The target is a DUF5591 domain-containing protein from Bacillales. Its site is a surface of loops and helices that mixes aromatic and charged side chains, and the binder is a 122-residue nanobody. All structures and binding outcomes described here are predictions, with no experimental measurements behind them.

Target sequence: MSATYPNFPEYKLKNVYKGETTFKRGATRDHIFHEEFEEWQRFFCSGEYAPPAGKDIALFHVCTWAKPYDFSYIGKKIRQVTNQYERIHPIILSNAGVIPYEYQMNPTFCAYDWIQMGDLSKEEHLRLKKLYQHSLSNRIKNYLTSKQKDYKAVIHYCMPIRDSIVSDIHHFCAEIGVPYFHTPEVETFRNSKDVLAKLKDFGEFYILDPVLKDLENTLKKVSSID

Starting nanobody: QVQLVETGGGLVQPGGSLRLSCTASGFTFNNDPMYWVRQAPGKGLEWLSGIDPRYDYTSYARSVKGRFTISRDNAKNTLYLQMNSLQPDDTAVYFCVKVTPGGGYYSGRSYWGQGTQVTVSS

Structure prediction before any mutation:
Amino acid sequence: MSATYPNFPEYKLKNVYKGETTFKRGATRDHIFHEEFEEWQRFFCSGEYAPPAGKDIALFHVCTWAKPYDFSYIGKKIRQVTNQYERIHPIILSNAGVIPYEYQMNPTFCAYDWIQMGDLSKEEHLRLKKLYQHSLSNRIKNYLTSKQKDYKAVIHYCMPIRDSIVSDIHHFCAEIGVPYFHTPEVETFRNSKDVLAKLKDFGEFYILDPVLKDLENTLKKVSSID
Amino acid sequence: QVQLVETGGGLVQPGGSLRLSCTASGFTFNNDPMYWVRQAPGKGLEWLSGIDPRYDYTSYARSVKGRFTISRDNAKNTLYLQMNSLQPDDTAVYFCVKVTPGGGYYSGRSYWGQGTQVTVSS
Repeated sequence: MSATYPNFPEYKLKNVYKGETTFKRGATRDHIFHEEFEEWQRFFCSGEYAPPAGKDIALFHVCTWAKPYDFSYIGKKIRQVTNQYERIHPIILSNAGVIPYEYQMNPTFCAYDWIQMGDLSKEEHLRLKKLYQHSLSNRIKNYLTSKQKDYKAVIHYCMPIRDSIVSDIHHFCAEIGVPYFHTPEVETFRNSKDVLAKLKDFGEFYILDPVLKDLENTLKKVSSID
Repeated sequence: QVQLVETGGGLVQPGGSLRLSCTASGFTFNNDPMYWVRQAPGKGLEWLSGIDPRYDYTSYARSVKGRFTISRDNAKNTLYLQMNSLQPDDTAVYFCVKVTPGGGYYSGRSYWGQGTQVTVSS
């Protein structure tokens, strides 16, 4: 199977810094709400941006992968599944925001850094985690408010963790009348806990065989919706 | 403290070849993904090639596939980019990037070198 690279829009380069400043380092409020990220969020939520023609099923998946997505093994494995379904619009969820897949090679979304956990106290890490979760939920809601008529369904590919944004986004989709589907199944997640505990890269969960099978089953089911 | 230093850039004629090196220090050369990225004058960053040793996996942008080859030498703590059949539009600053994948949504880190200039001109 050849490694096919999608066409990318030409980027405008604003912030390439040498050495210790070549990327946006940190996970503070200022990094989460960096003006470059906010500018792109406003663009994606504006009438100037529309999802690609024929891609009327949004697939939100978390950004736990090495950037860029197309160059990572994890990203390739997931794309091998999702590419089989023409209606699927992959949308990356990251601290840079809600990022439609066709923009994932933009330098703004690749040249930033999340603080290593060892740099923060447990209390600071928890507070920033909650800030991130809240900001991400709002960004997803803003995007869907703008694009709800472009999508027949939403698929949310993430761990079914109790203390996550899953319930919030599910409720919001119900409020706006967009069908919502979560994958993988809770049973699959539960049965993967022993393997998950041994992973060094958390993103490897999303390419475990039973997890990818759940993704494929959901993609097949949702792609059948008229 | 992680440091990445690119070397091997310079002036080359069209059709020529160069090999870029990126020497890492401040960590054991490990299983983290590494990438080559370039920035042409007045253009955005272009991600060229990646290597993920955990899966014996390499990847290439369409623009360089077949001409460029990424490789590593663990004993020398060095990442390489062999560039063949160079053309004027390959003129750019070339950066080495290391990514430390996170344990979840909220972690992960990338490290960039200072870049090395490659100029393809007759």

Numbering is sequential along each chain, and residues belong to the binder unless assigned to the target. Initially, Tyr35, Trp47 and Ser59 surround target Phe71, Arg54 forms salt bridges with target Asp201 and Glu204, and CDR3 reaches target Trp114. This design serves as the first lead.

The first mutant combines Tyr35 to Phe, Tyr55 to Leu and Ser59 to Ala, and versus the current lead it is predicted to bind worse. All three substitutions remove a hydroxyl, two beside target Phe71 and one where Tyr55 hydrogen-bonds to target Glu204. Losing that bond may contribute, but the mutant cannot be placed reliably on the target.

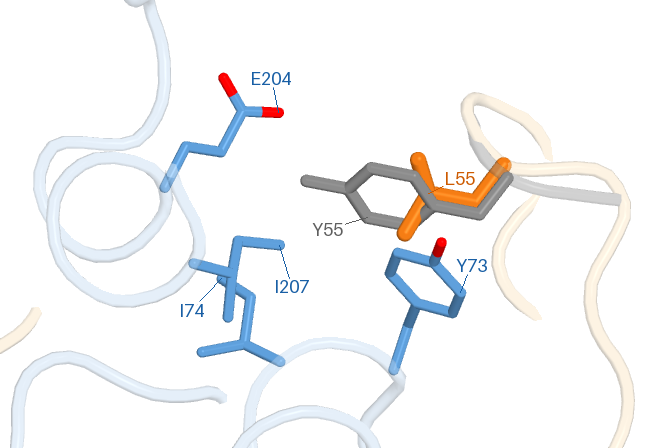
Tyr55 to Leu near target Tyr73 and Glu204, with the old side chain gray, the new one orange and target residues blue. Dashes in these pictures mark polar contacts in a single prediction; the text follows the consensus of the predictions, so the two can differ.

Predicted binding for the mutant with Gly104 to Tyr, Tyr106 to Leu and Tyr111 to Phe seems level with the current lead, which is retained. Tyr106 rests against target Trp114, Lys129 and Tyr132, whereas leucine only grazes the tryptophan, and neither new ring finds a stable partner. A contact gained between Gln39 and target Tyr17 may offset the loss.

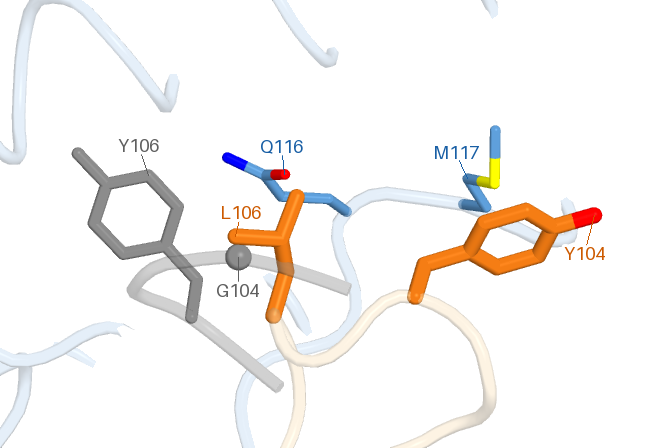
Tyr106 to Leu and Gly104 to Tyr, with target Gln116 and Met117.

Computationally, the binder carrying Arg54 to Lys, Tyr106 to Phe and Arg109 to Ile compares unfavorably with the current lead. Lysine keeps the charge of Arg54 but may bridge two carboxylates less readily, while isoleucine removes a charge lying near target Arg25 and Asp113. No dependable model of the complex emerges to distinguish these effects.

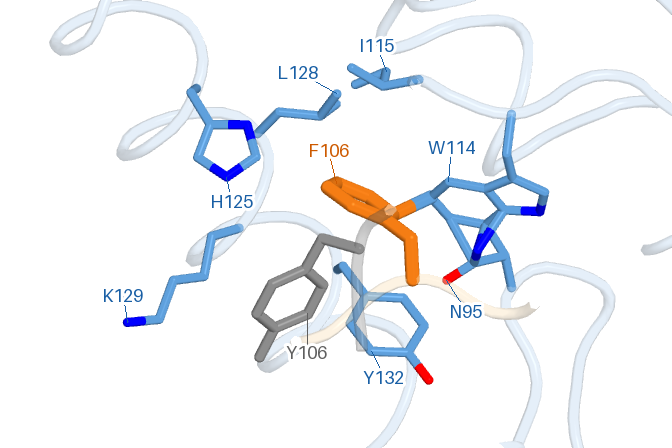
Tyr106 to Phe, with target Trp114, Lys129 and Tyr132.

If Tyr35 to Asp is introduced alone, binding is expected to weaken. Tyr35 lies against target Lys67 and Phe71. The mutant's placement is uncertain, but a short, charged side chain is probably a poor replacement for a ring in this packed position.

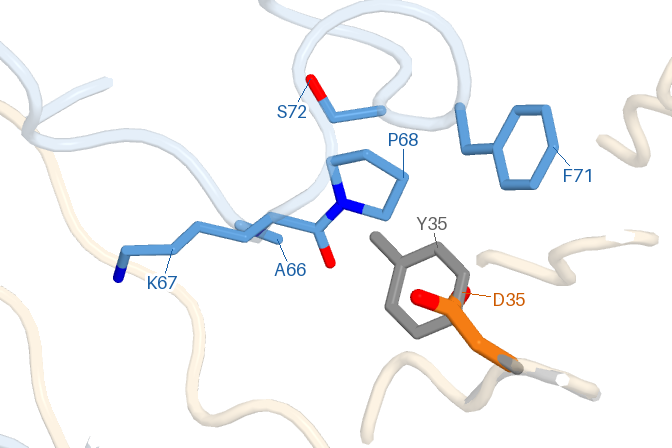
Tyr35 to Asp, with target Lys67, Pro68 and Phe71.

Versus the current lead, Gly103 to Ile is predicted to bind about equally well, and it is not kept. Both residues only brush target Phe202, so the added hydrophobic bulk apparently goes unused.

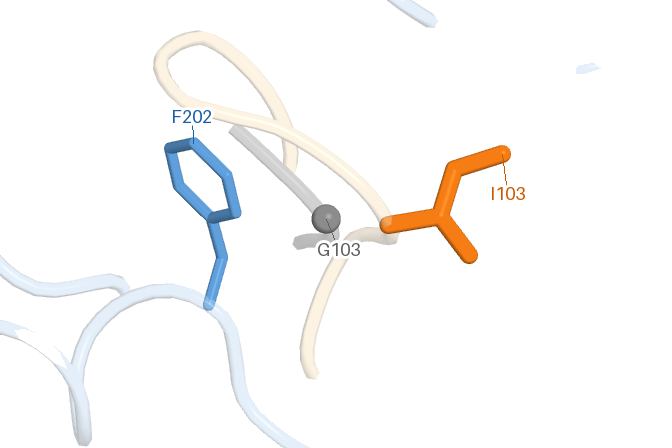
Gly103 to Ile, with target Phe202.

Modelled binding strength for the mutant with Arg54 to Lys, Arg109 to Ile and Ser110 to Ala is lower than for the current lead. Ser110 makes only marginal contact beforehand, and the new contacts cannot be assigned with confidence. Two weaker mutants now share the same arginine replacements, which casts suspicion on that pair without separating its members.

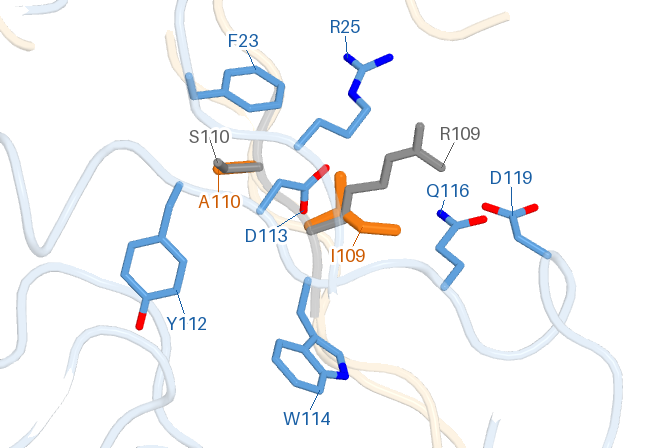
Arg109 to Ile and Ser110 to Ala, with target Phe23, Arg25 and Asp113.

Computationally, the binder carrying Gly104 to Ile, Tyr106 to Phe and Ser107 to Thr binds more favorably than the current lead. Ile104 packs against target Phe202 and Thr107 against target Trp114, both previously glancing contacts, while Phe106 moves to target Met117. Added nonpolar contact plausibly explains the gain, although no substitution is tested alone. All three are carried forward.

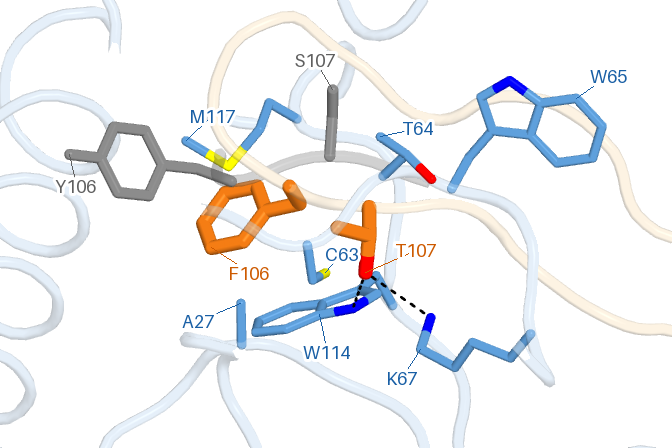
Tyr106 to Phe and Ser107 to Thr, with target Trp65, Trp114 and Met117.

If Ser110 to Arg is added, predicted binding improves greatly. Serine offers only a backbone hydrogen bond to target Asp113. Arginine keeps it, adds a salt bridge to the same residue, and hydrogen-bonds to the backbone of target Trp65, Lys67 and Cys110. It also packs against target Lys67 and Ala111, and its backbone bonds to target Arg25. A long side chain with several hydrogen-bond donors appears well matched to this cluster of acceptors. The binder shifts, Phe106 gains a backbone bond with target Trp65, and this mutant becomes the current lead.

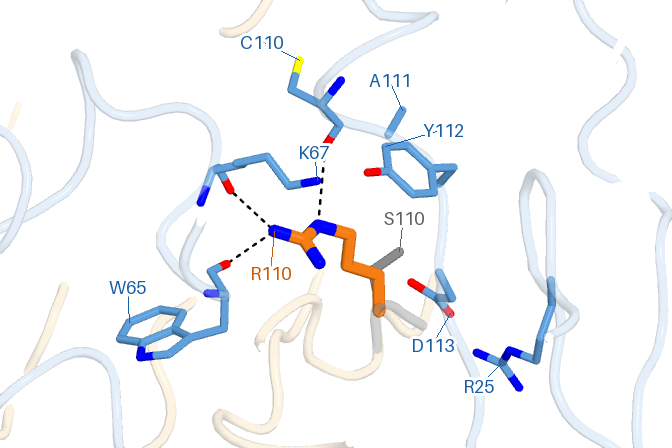
Ser110 to Arg, with target Trp65, Lys67, Cys110 and Asp113.

Versus the current lead, Tyr105 to Asp is predicted to bind worse. The tyrosine lies against target Trp114 and Lys129. In a shifted complex, aspartate instead meets target Cys63 and Tyr132 and bonds to the backbone of target Asn95. These contacts seem not to repay the lost aromatic packing and the broken bond between Arg110 and target Lys67.

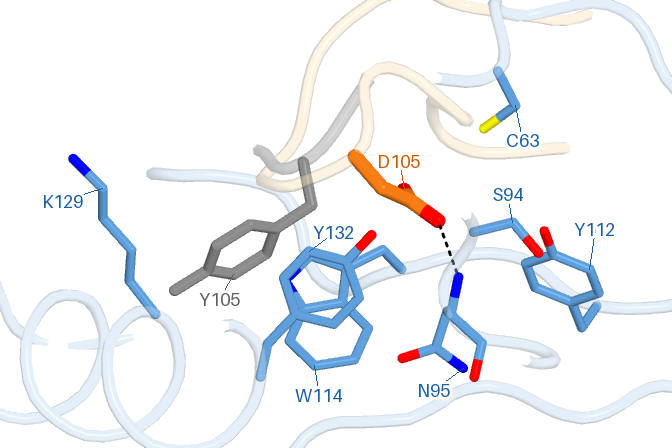
Tyr105 to Asp, with target Asn95, Trp114, Lys129 and Tyr132.

Computed binding strength for the mutant with Val99 to Ala, Phe106 to Gly and Arg110 to Ser is far lower than for the current lead. The binder moves, position 99 loses target Trp65, position 106 loses target Trp65 and Phe202, and position 110 retains only its backbone bond to target Asp113. Given its earlier effect alone, the arginine probably accounts for much of the decline.

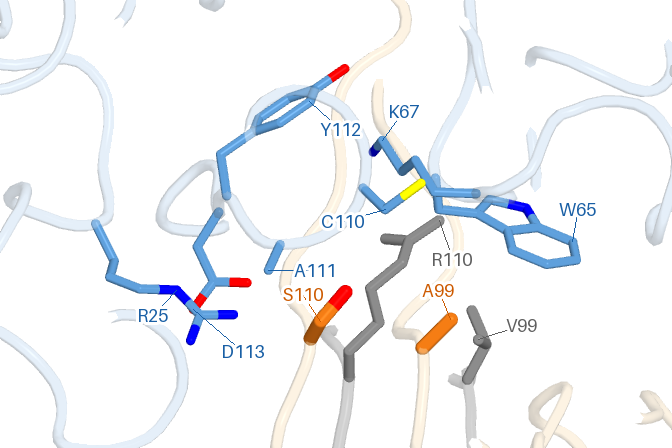
Arg110 to Ser and Val99 to Ala, with target Trp65, Lys67 and Asp113.

Computationally, the binder carrying Tyr105 to Arg, Gly108 to Tyr and Tyr111 to Arg binds much less favorably than the current lead. Arg105 gives up target Trp114 while staying beside the like-charged target Lys129, and Arg111 has no consistent partner. Tyr108 gains contacts with target Thr64, Trp65 and Asp201, but the binder shifts and Leu45 and Trp47 exchange some of their partners. The new contacts may therefore come at the expense of overall fit.

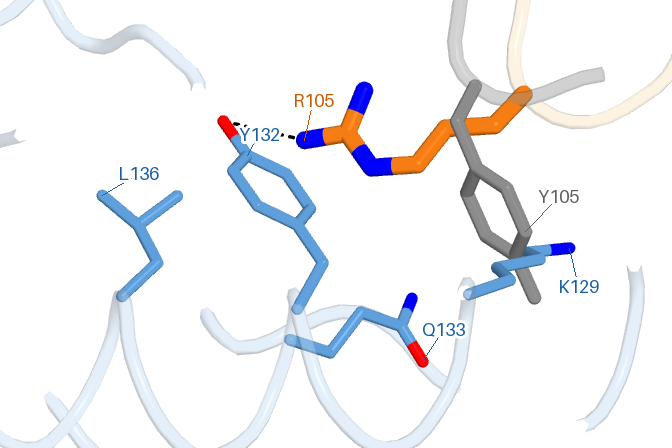
Tyr105 to Arg, with target Lys129 and Tyr132.

If Gly102 to Arg, Gly108 to Thr and Arg110 to Lys are introduced, binding is expected to weaken sharply. Arg102 makes no lasting contact, while Thr108 meets target Trp65 and forms a backbone bond with target Trp114. Lys110 bonds to the backbone of target Cys110 and Tyr112 but lacks the salt bridge and the bonds to target Trp65 and Lys67. Charge alone thus seems insufficient here, although the glycine replacements may also cost loop flexibility.

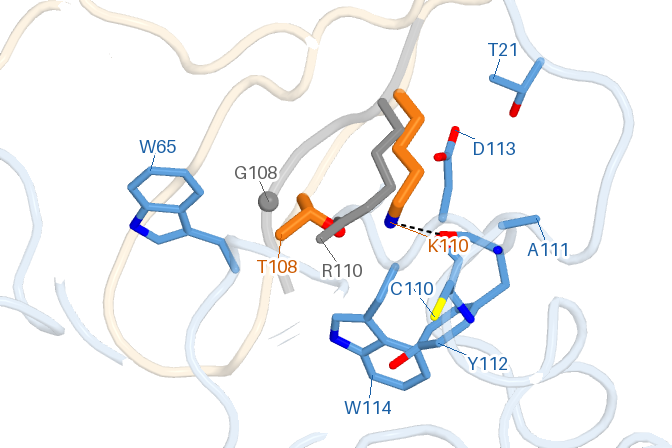
Arg110 to Lys and Gly108 to Thr, with target Trp65, Cys110, Asp113 and Trp114.

Versus the current lead, the mutant with Arg54 to Tyr, Ile104 to Leu and Tyr111 to Arg is predicted to bind far worse. In the lead, Ile104 and Tyr111 scarcely reach the target, whereas Arg54 rests on target Trp65 and pairs with target Asp201 and Glu204. Neutral tyrosine cannot form those salt bridges, a plausible cause that remains tentative without a reliable structure.

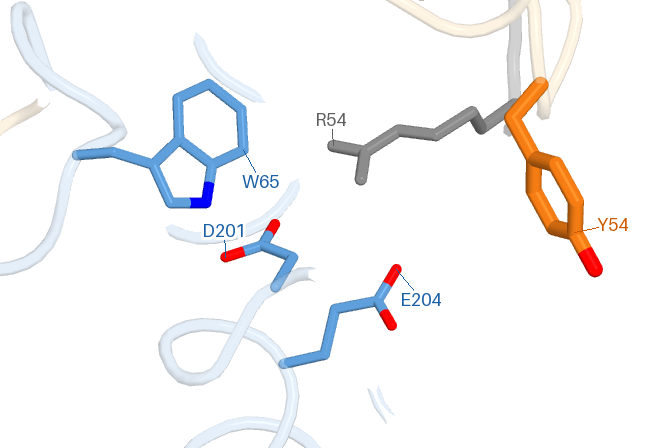
Arg54 to Tyr, with target Trp65, Asp201 and Glu204.

Predicted binding for the mutant with Phe106 to Gly, Arg109 to Phe and Arg110 to Ser is far weaker than for the current lead. The substitutions remove the ring against target Phe202, the arginine beside target Arg25 and the charge paired with target Asp113. The resulting arrangement is unresolved, but the outcome agrees with the other mutants that lose Arg110.

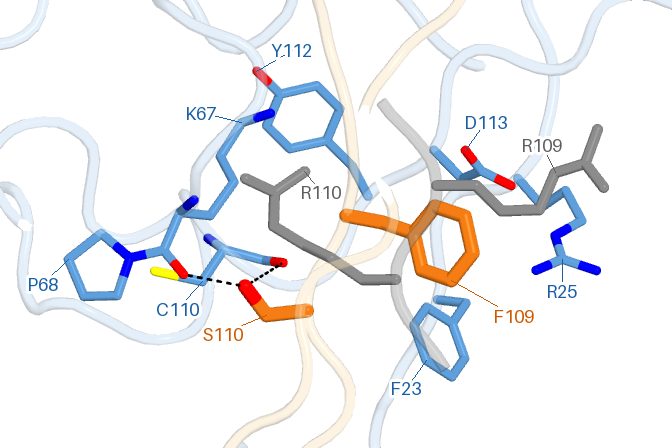
Arg110 to Ser and Arg109 to Phe, with target Arg25, Lys67 and Asp113.

The best design overall carries Gly104 to Ile, Tyr106 to Phe, Ser107 to Thr and Ser110 to Arg. Its interface is modelled with confidence, and it is predicted to bind far better than the starting nanobody.

Final nanobody: QVQLVETGGGLVQPGGSLRLSCTASGFTFNNDPMYWVRQAPGKGLEWLSGIDPRYDYTSYARSVKGRFTISRDNAKNTLYLQMNSLQPDDTAVYFCVKVTPGGIYFTGRRYWGQGTQVTVSS

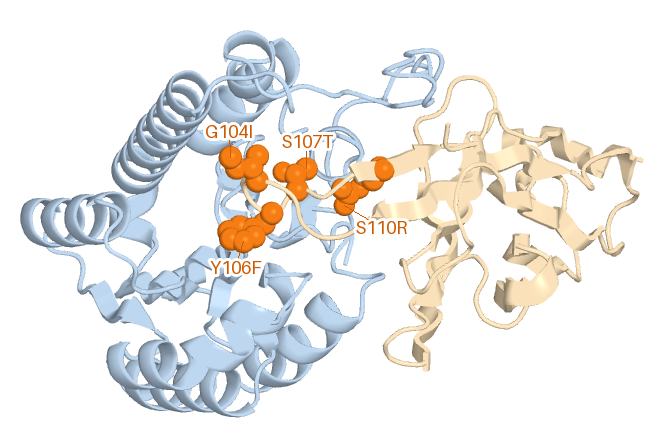
The whole final complex, with the target pale blue, the binder pale orange and side chains that differ from the start as orange spheres.

The predictions most clearly favor arginine at position 110, where it can engage target Asp113 and several backbone carbonyls at once. They also favor aromatic packing over aspartate at position 35, against target Pro68 and Phe71, and at position 105, against target Trp114 and Lys129. Combined substitutions give less direct support to Arg54 at target Asp201 and Glu204, Tyr55 at target Tyr73 and Glu204, Phe106 at target Phe202, and Thr107 at target Trp114. Framework Trp47 and Trp112 supply broad hydrophobic contact but are never varied.

The changes to avoid are replacing the salt-bridging arginines, probably even with lysine, putting charge in place of packed rings, and possibly enlarging Gly108. Extra bulk that merely skims the target, as at position 103, brings no predicted benefit.